User: The target is the regulatory protein GemA from Cardiobacterium.

Target sequence: MYIGNQTARIHIGKARLGMDDDTYRAFLQRLTGKSSSKDMSTGQRARVLMEMTRLGAFKDARRPLTRQQRACLGKWYDLRKRGIVQSKDKSSFNRYIKRHFGKNNLADLADDETNKLYNMLEGWLQGATESA

Starting minibinder: MVNKKDFKILYSLLYKKFKKSSKDINDPIFVKQAYEDIKQLEKDAKNGKSNSLEDVVNLAEYLSYLYPEQLFEDYMEVKELYEKLQ

The predicted pose of the binder on its target:
């Protein structure tokens, strides 16, 4: 549910997560140091929304990637940035995943598959760095 | 206080990258709302808020949670430039 301004989205997220006012204010304080969304900058509200999204406040049909899945994206980015992988499109990572795991995309990997992928990418990055 | 030139550099990078990457996102409500949030970064900076560079990074990160395949690398580039400007 990416509708309305950030403040409206945060209030929807509060409701969807079932937070009472004390829980909500503590949540905001922990993430931003502020107890009201009206006092926040755009970036602070984005941080709140990101955590609400991770907690499942906005549509179960598209779950966020796990922390380890995002770490895999980081390693793929490092490989591409250093020229070790010369991919021209975004589908190349999905093809790599499909070849090695039989899954169509990163979000489809089980936890053990994600850990294996991370180790493969890290080993690839380390091997290429040591050869330079 | 954040240097106005540094904010403009980082803000412009996010805007330019999002404009290109959003063409691959088939969600026009999200794209419209994300542009509004990006433009609000500039309004916040004009209002004298501190740490507006962090705001650029935080918004880029949040957008990358919603559409990681299209936006994760944009976030990484913004974050790396932010770290160089510190």
């Amino acid at each position: 549910m990416y509708i309305g301004n950030q403040t409206a989205r945060i209030h929807i997220g509060k409701a969807r997560l079932g937070m009472d006012d004390d829980t909500y204010r503590a949540f905001l304080q922990r993430l931003t140091g502020k107890s009201s969304s009206k006092d926040m900058s755009t970036g602070q509200r984005a941080r709140v929304l990101m955590e609400m999204t991770r907690l499942g406040a906005f549509k179960d049909a598209r779950r966020p990637l796990t922390r380890q899945q995002r770490a895999c994206l980081g390693k793929w980015y490092d490989l591409r940035k250093r020229g070790i992988v010369q991919s021209k499109d975004k589908s190349s990572f999905n093809r790599y995943i499909k070849r090695h795991f039989g899954k169509n995309n990163l979000a489809d990997l089980a936890d053990d598959e994600t850990n294996k992928l991370y180790n493969m990418l890290e080993g690839w990055l380390q091997g290429a760095t040591e050869s330079a | 206080m954040v240097n106005k030139k540094d904010f403009k550099i980082l803000y412009s990078l996010l805007y330019k990258k999002f404009k290109k990457s959003s063409k691959d996102i088939n969600d026009p409500i999200f794209v419209k709302q994300a542009y509004e949030d990006i433009k609000q970064l500039e309004k916040d900076a004009k209002n004298g808020k501190s740490n507006s560079l962090e705001d650029v990074v935080n918004l880029a990160e949040y957008l990358s949670y919603l559409y990681p395949e299209q936006l994760f690398e944009d976030y990484m580039e913004v974050k790396e430039l932010y770290e160089k400007l510190q």

Model: All structures and binding changes here come from a computational model, not from measurement.

User: Do Q40→S, L66→W and F72→W make this a better binder?

Model: No, it is predicted to be no different, so the starting design remains the baseline. Binder S40 hydrogen-bonds to target T42, and W66 reaches target M1, Y2 and A61. However, W72 keeps only L73 of the target patch that F72 covers, and binder S64 loses its hydrogen bonds to target R70. Gains and losses may cancel.

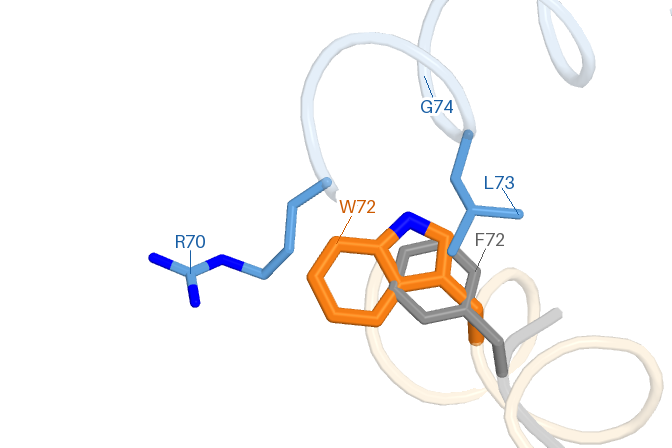
F72→W near target R70, L73 and G74, with the old side chain gray, the new one orange and target residues blue. Here and below, any dashes link polar atoms that lie close in one sampled model; the text counts only contacts that most of the models share.

User: Statement: Q40→L, D44→L and E73→A would impair recognition of the target. True?

Model: True, predicted recognition is far worse. Binder L40 loses contact with target T42, and leucine at 44 cannot replace the aspartate's hydrogen bonds to that threonine. A73 still meets target Y77 but has no charge to pair with R80. Losing these polar links is a plausible cause, though no single mutation can be blamed.

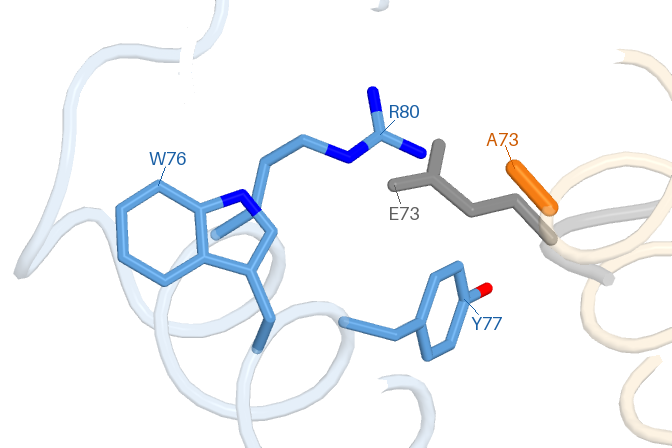
E73→A with target W76, Y77 and R80.

User: After N26→D, Q70→E and M76→K, how well does this binder bind?

Model: Probably about as well as before. Binder position 26 stays off the target. Position 70 bonds to target K90 through its backbone, which glutamate preserves, and K76 lies against target Y77 as methionine does, presumably using its long hydrocarbon stem.

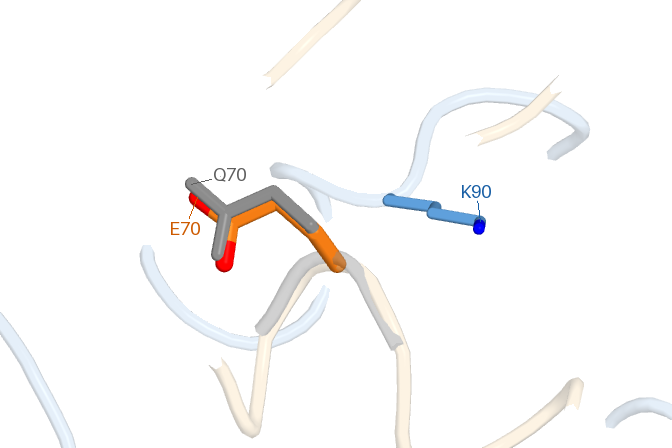
Q70→E beside target K90.

User: Does E77→V improve binding?

Model: No, the prediction is essentially unchanged. Glutamate and valine both rest against target Y77, so this contact seems not to need a charge.

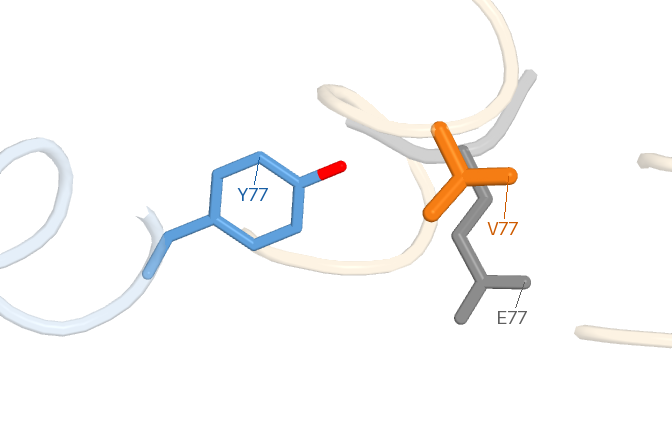
E77→V beside target Y77.

User: Statement: E80→K would impair recognition. True?

Model: Not true; predicted recognition holds steady. Binder K80 still touches target Y77, but gives up the glutamate's hydrogen bond to it and the salt bridge to target K81. Binder E77, one helical turn away, takes over both, which may explain why the charge reversal is tolerated.

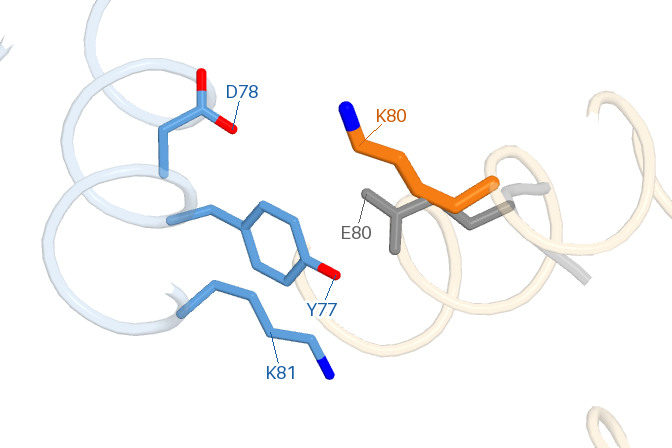
E80→K with target Y77, D78 and K81.

User: How well does it bind after D55→Y?

Model: Probably much as before. Binder D55 hydrogen-bonds to target S41 and sits against G43. Tyrosine touches both and hydrogen-bonds to target Q44 instead, apparently an even trade.

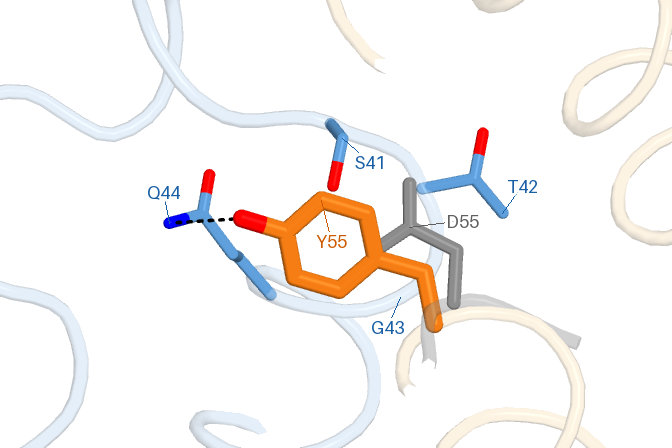
D55→Y with target S41, T42, G43 and Q44.

User: Does L41→F make it a better binder?

Model: No, the model rates it about the same. Either hydrophobic side chain leans on target T42. New contacts from binder D37 and L63 to target Y2, and from binder Y65 to target T53, bring no clear benefit.

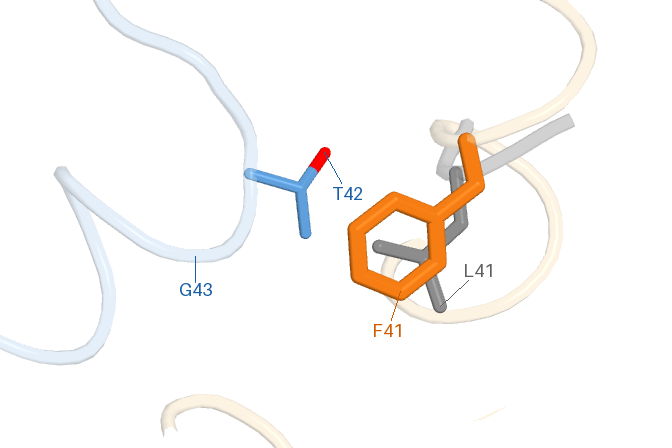
L41→F near target T42 and G43.

User: Statement: S50→F would impair recognition. True?

Model: Not true; recognition is predicted to improve, and this candidate becomes the baseline. Serine in this binder loop makes no lasting target contact, and phenylalanine only grazes target S41. Its neighbors do gain contacts, binder K49 with target D39 and binder N51 with target Q44. The ring may help by repositioning the loop.

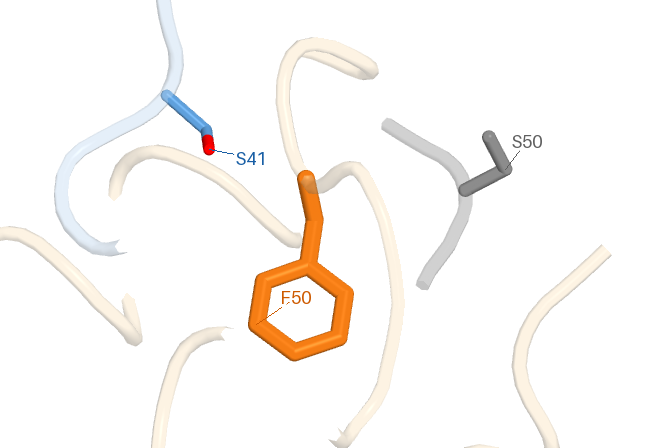
S50→F near target S41, with the old binder overlaid on the new pose.

User: With D24→Y added to that baseline, how well does it bind?

Model: Probably no differently. Binder D24 has no stable target contact, while tyrosine reaches target K90. An aromatic ring can lie along a lysine's stem, but here that seems to add little.

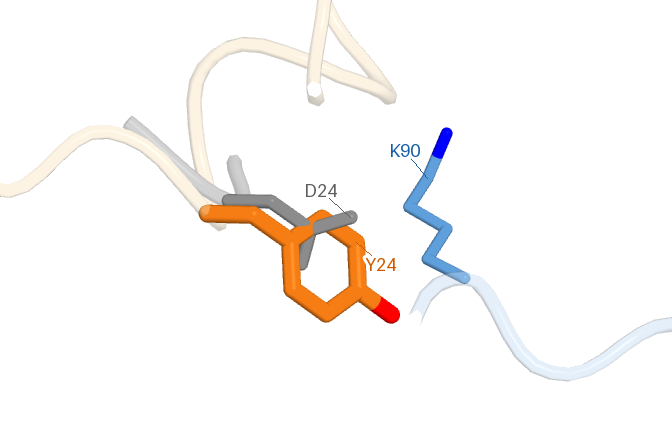
D24→Y beside target K90.

User: Does L59→A give a better binder?

Model: No, a worse one in the prediction. Binder L59 sits against target A46, which alanine only just reaches. Binder D37 and K49 also lose their contacts with target Q6 and D39. Since A46 is itself small, the binder likely has to supply the bulk that fills this space.

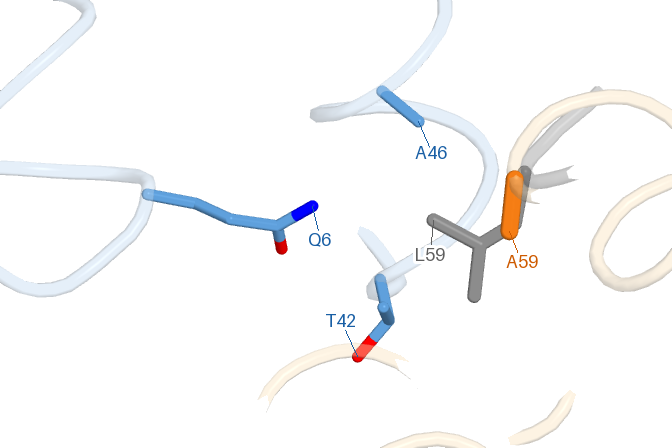
L59→A with target Q6, T42 and A46.

User: Statement: P68→V, F72→W and E73→Y would impair recognition. True?

Model: True, the model expects poorer recognition. Binder V68 keeps proline's contact with target L65. Y73 hydrogen-bonds to target W76 and touches R80 and K90, but loses the Y77 contact and the R80 salt bridge. W72 again lets go of target R70 and G74, and binder S64 loses its bonds to R70. Those last losses also occur in the neutral first candidate, so the missing salt bridge is a suspect, though an unproven one.

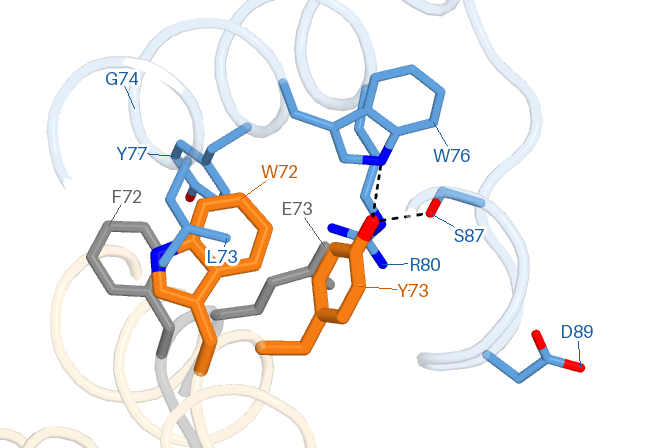
E73→Y and F72→W with target residues including L73, G74, W76, Y77 and R80.

User: After D55→N, L59→A and Y75→V, how well does it bind?

Model: Probably less well. Binder N55 keeps the aspartate's contacts and adds a hydrogen bond to the backbone of target Q44. A59 again barely reaches target A46, V75 loses tyrosine's faint contact with target R70, and binder S64 no longer bonds to R70. L59→A is unfavorable alone, so it could account for the drop.

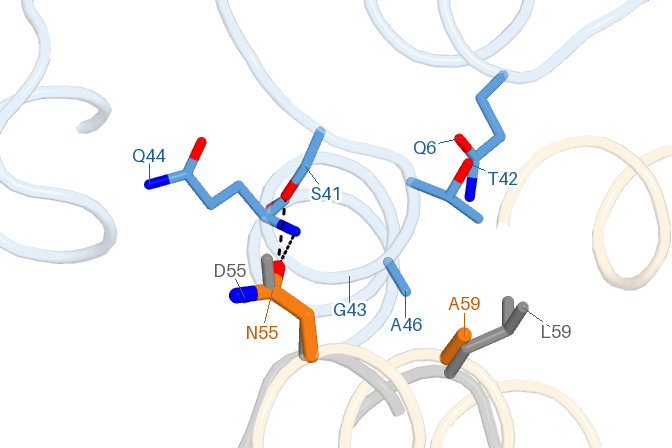
D55→N and L59→A with target residues including S41, G43, Q44 and A46.

User: Do D37→E, K49→R and E61→H improve the binder?

Model: No, computed binding is about the same. Binder E37 still touches target Q6 and adds a hydrogen bond to Y2, while H61 keeps the contact with target M50. R49 extends lysine's hydrogen bonding from the backbone of target K38 to that of D39, but still puts a positive charge near target R45.

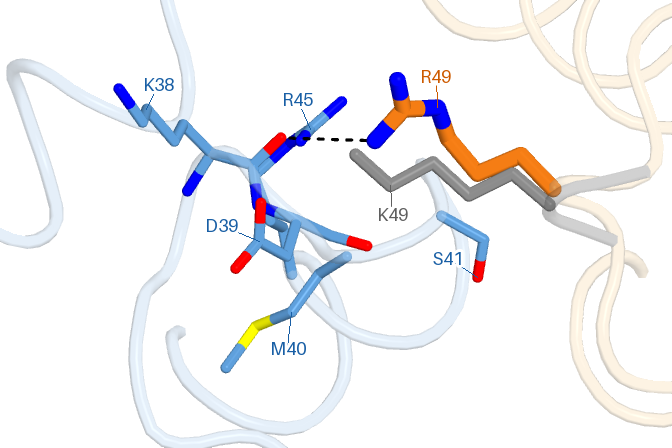
K49→R with target K38, D39, M40, S41 and R45.

User: Statement: Q33→I, I38→L and E83→K would impair recognition. True?

Model: Not true; predicted recognition improves, making this the new baseline. Binder position 33 moves from target G4 to I3, pairing two hydrophobic side chains, and binder Y65 gains contact with target P64. Positions 38 and 83 have no sustained target contact before or after. The isoleucine pairing is an appealing explanation, but the mutations come together, so none can take the credit alone.

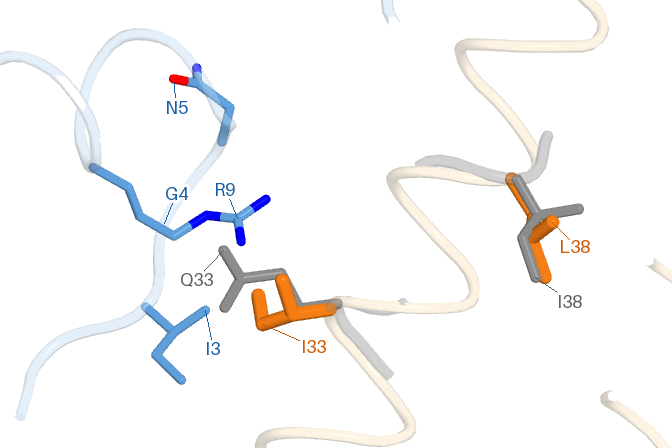
Q33→I and I38→L with target I3, G4, N5 and R9.

User: How well does the new baseline bind after S12→D?

Model: Probably just as well. Neither serine nor aspartate engages the target from this spot in the binder's first helix, so the added charge has no partner there.

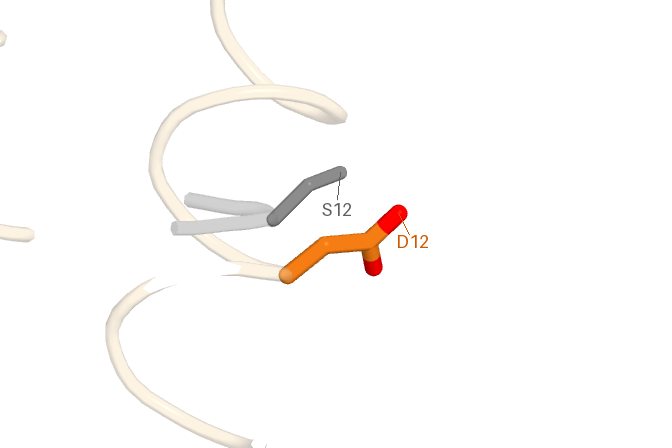
S12→D, with no target residue close enough to draw.

User: Does N26→K make a better binder?

Model: No, it is predicted to be no different. Like asparagine and aspartate, lysine in this binder loop stays clear of the target.

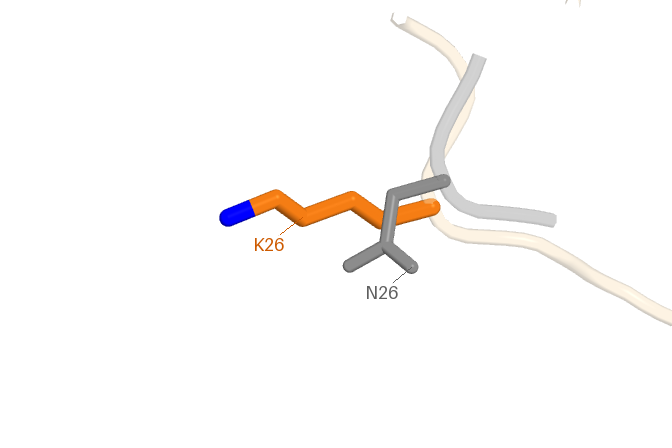
N26→K, with no target residue near enough to show.

User: Statement: N51→L would impair recognition. True?

Model: Not true; modelled recognition stays level. Leucine loses asparagine's contact with target Q44, and binder L59 slips away from target A46, while binder F50 settles against target M40 and S41. That may compensate, and it suggests that the A46 contact alone does not fully explain the cost of L59→A.

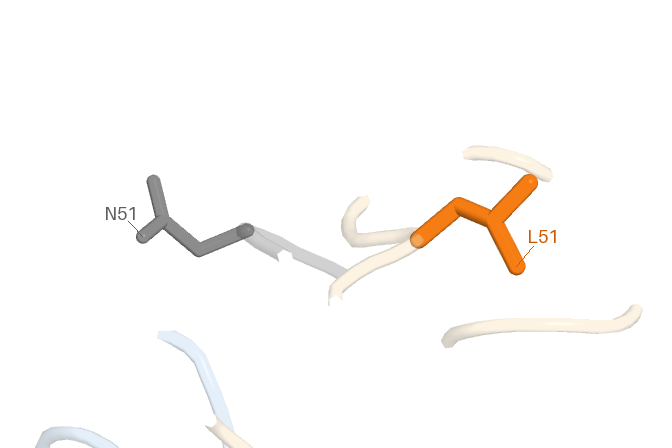
N51→L with the old binder overlaid on the new pose and no target residue close enough to draw.

User: After D24→E, I29→W and Y65→W, how well does it bind?

Model: Probably far less well. Binder E24 only brushes target K90, and W29 trades a faint contact with target I3 for one with Y2. W65 keeps tyrosine's contacts with target M50, R54, P64 and R70 but loses T53. A larger ring may fit this crowded site poorly, but the contacts do not explain so large a drop, and the other mutations may contribute.

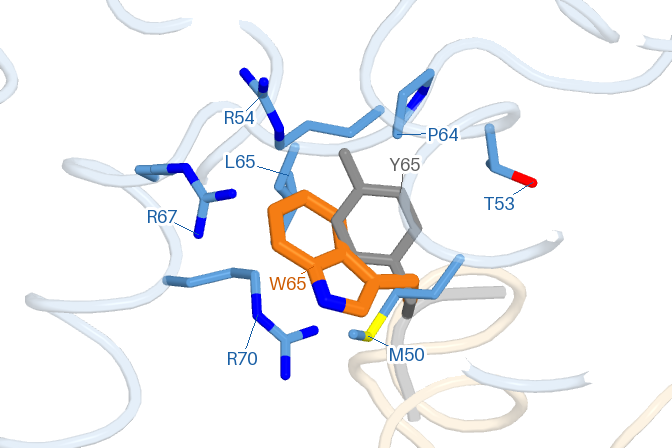
Y65→W with target residues including M50, T53, R54, P64 and R70.

User: Does E80→M improve binding?

Model: No, the prediction hardly moves. Binder M80 lies against target Y77 and K81 without the glutamate's hydrogen bond or salt bridge. As with E80→K, binder E77 supplies both instead.

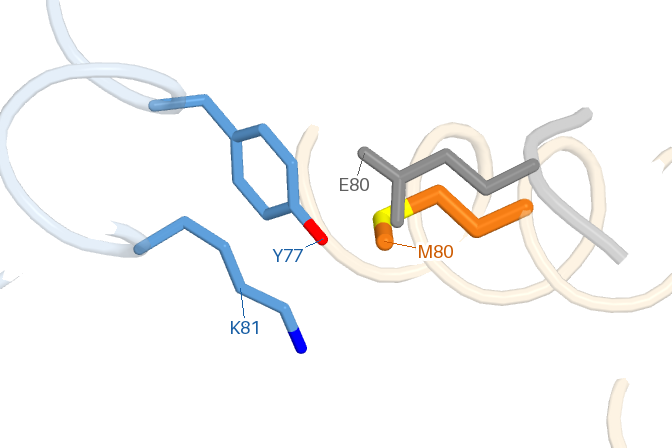
E80→M with target Y77 and K81.

User: Which design is best overall, and what does this target want from a binder?

Model: The best predicted design carries Q33→I, I38→L, S50→F and E83→K, and its modelled interface is confident.

Final sequence: MVNKKDFKILYSLLYKKFKKSSKDINDPIFVKIAYEDLKQLEKDAKNGKFNSLEDVVNLAEYLSYLYPEQLFEDYMEVKELYKKLQ

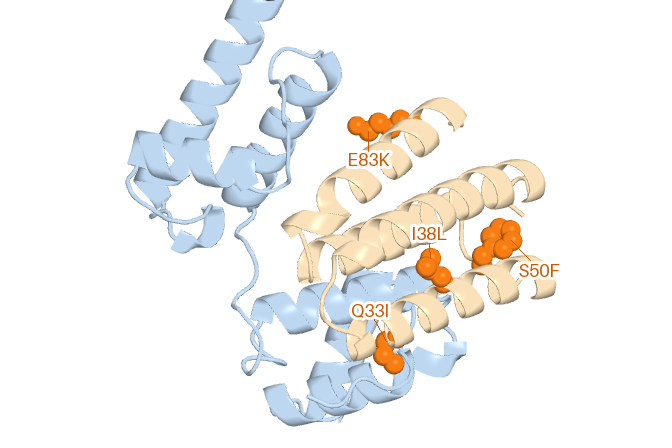
The final complex, with the target pale blue, the binder pale orange and side chains that differ from the start as orange spheres.

The predictions favor a hydrophobic and aromatic center on the binder's third and fourth helices. Binder L59 and Y62 cover target A46, with Y62 extending to L49 and M50. Binder Y65 spans target M50, T53, R54, P64 and R70, and binder F72 lies over target R70, L73 and G74. At the edges, they favor phenylalanine at loop position 50, and isoleucine at 33 against target I3, in company with L38 and K83.

Around that center, they favor keeping polar partners: binder D44 for target T42, binder E73 for target R80, and apparently a glutamate at binder 77 or 80 for target K81. Binder positions 12, 24, 26, 41, 51 and 55 tolerate the substitutions tried, and extra contacts do not guarantee better predicted binding.

The clearest thing to avoid is shrinking L59 to alanine. The predictions also disfavor making binder positions 40, 44 and 73 nonpolar together, and the combinations containing Y73 or tryptophans at 29 and 65, although the individual culprits remain uncertain.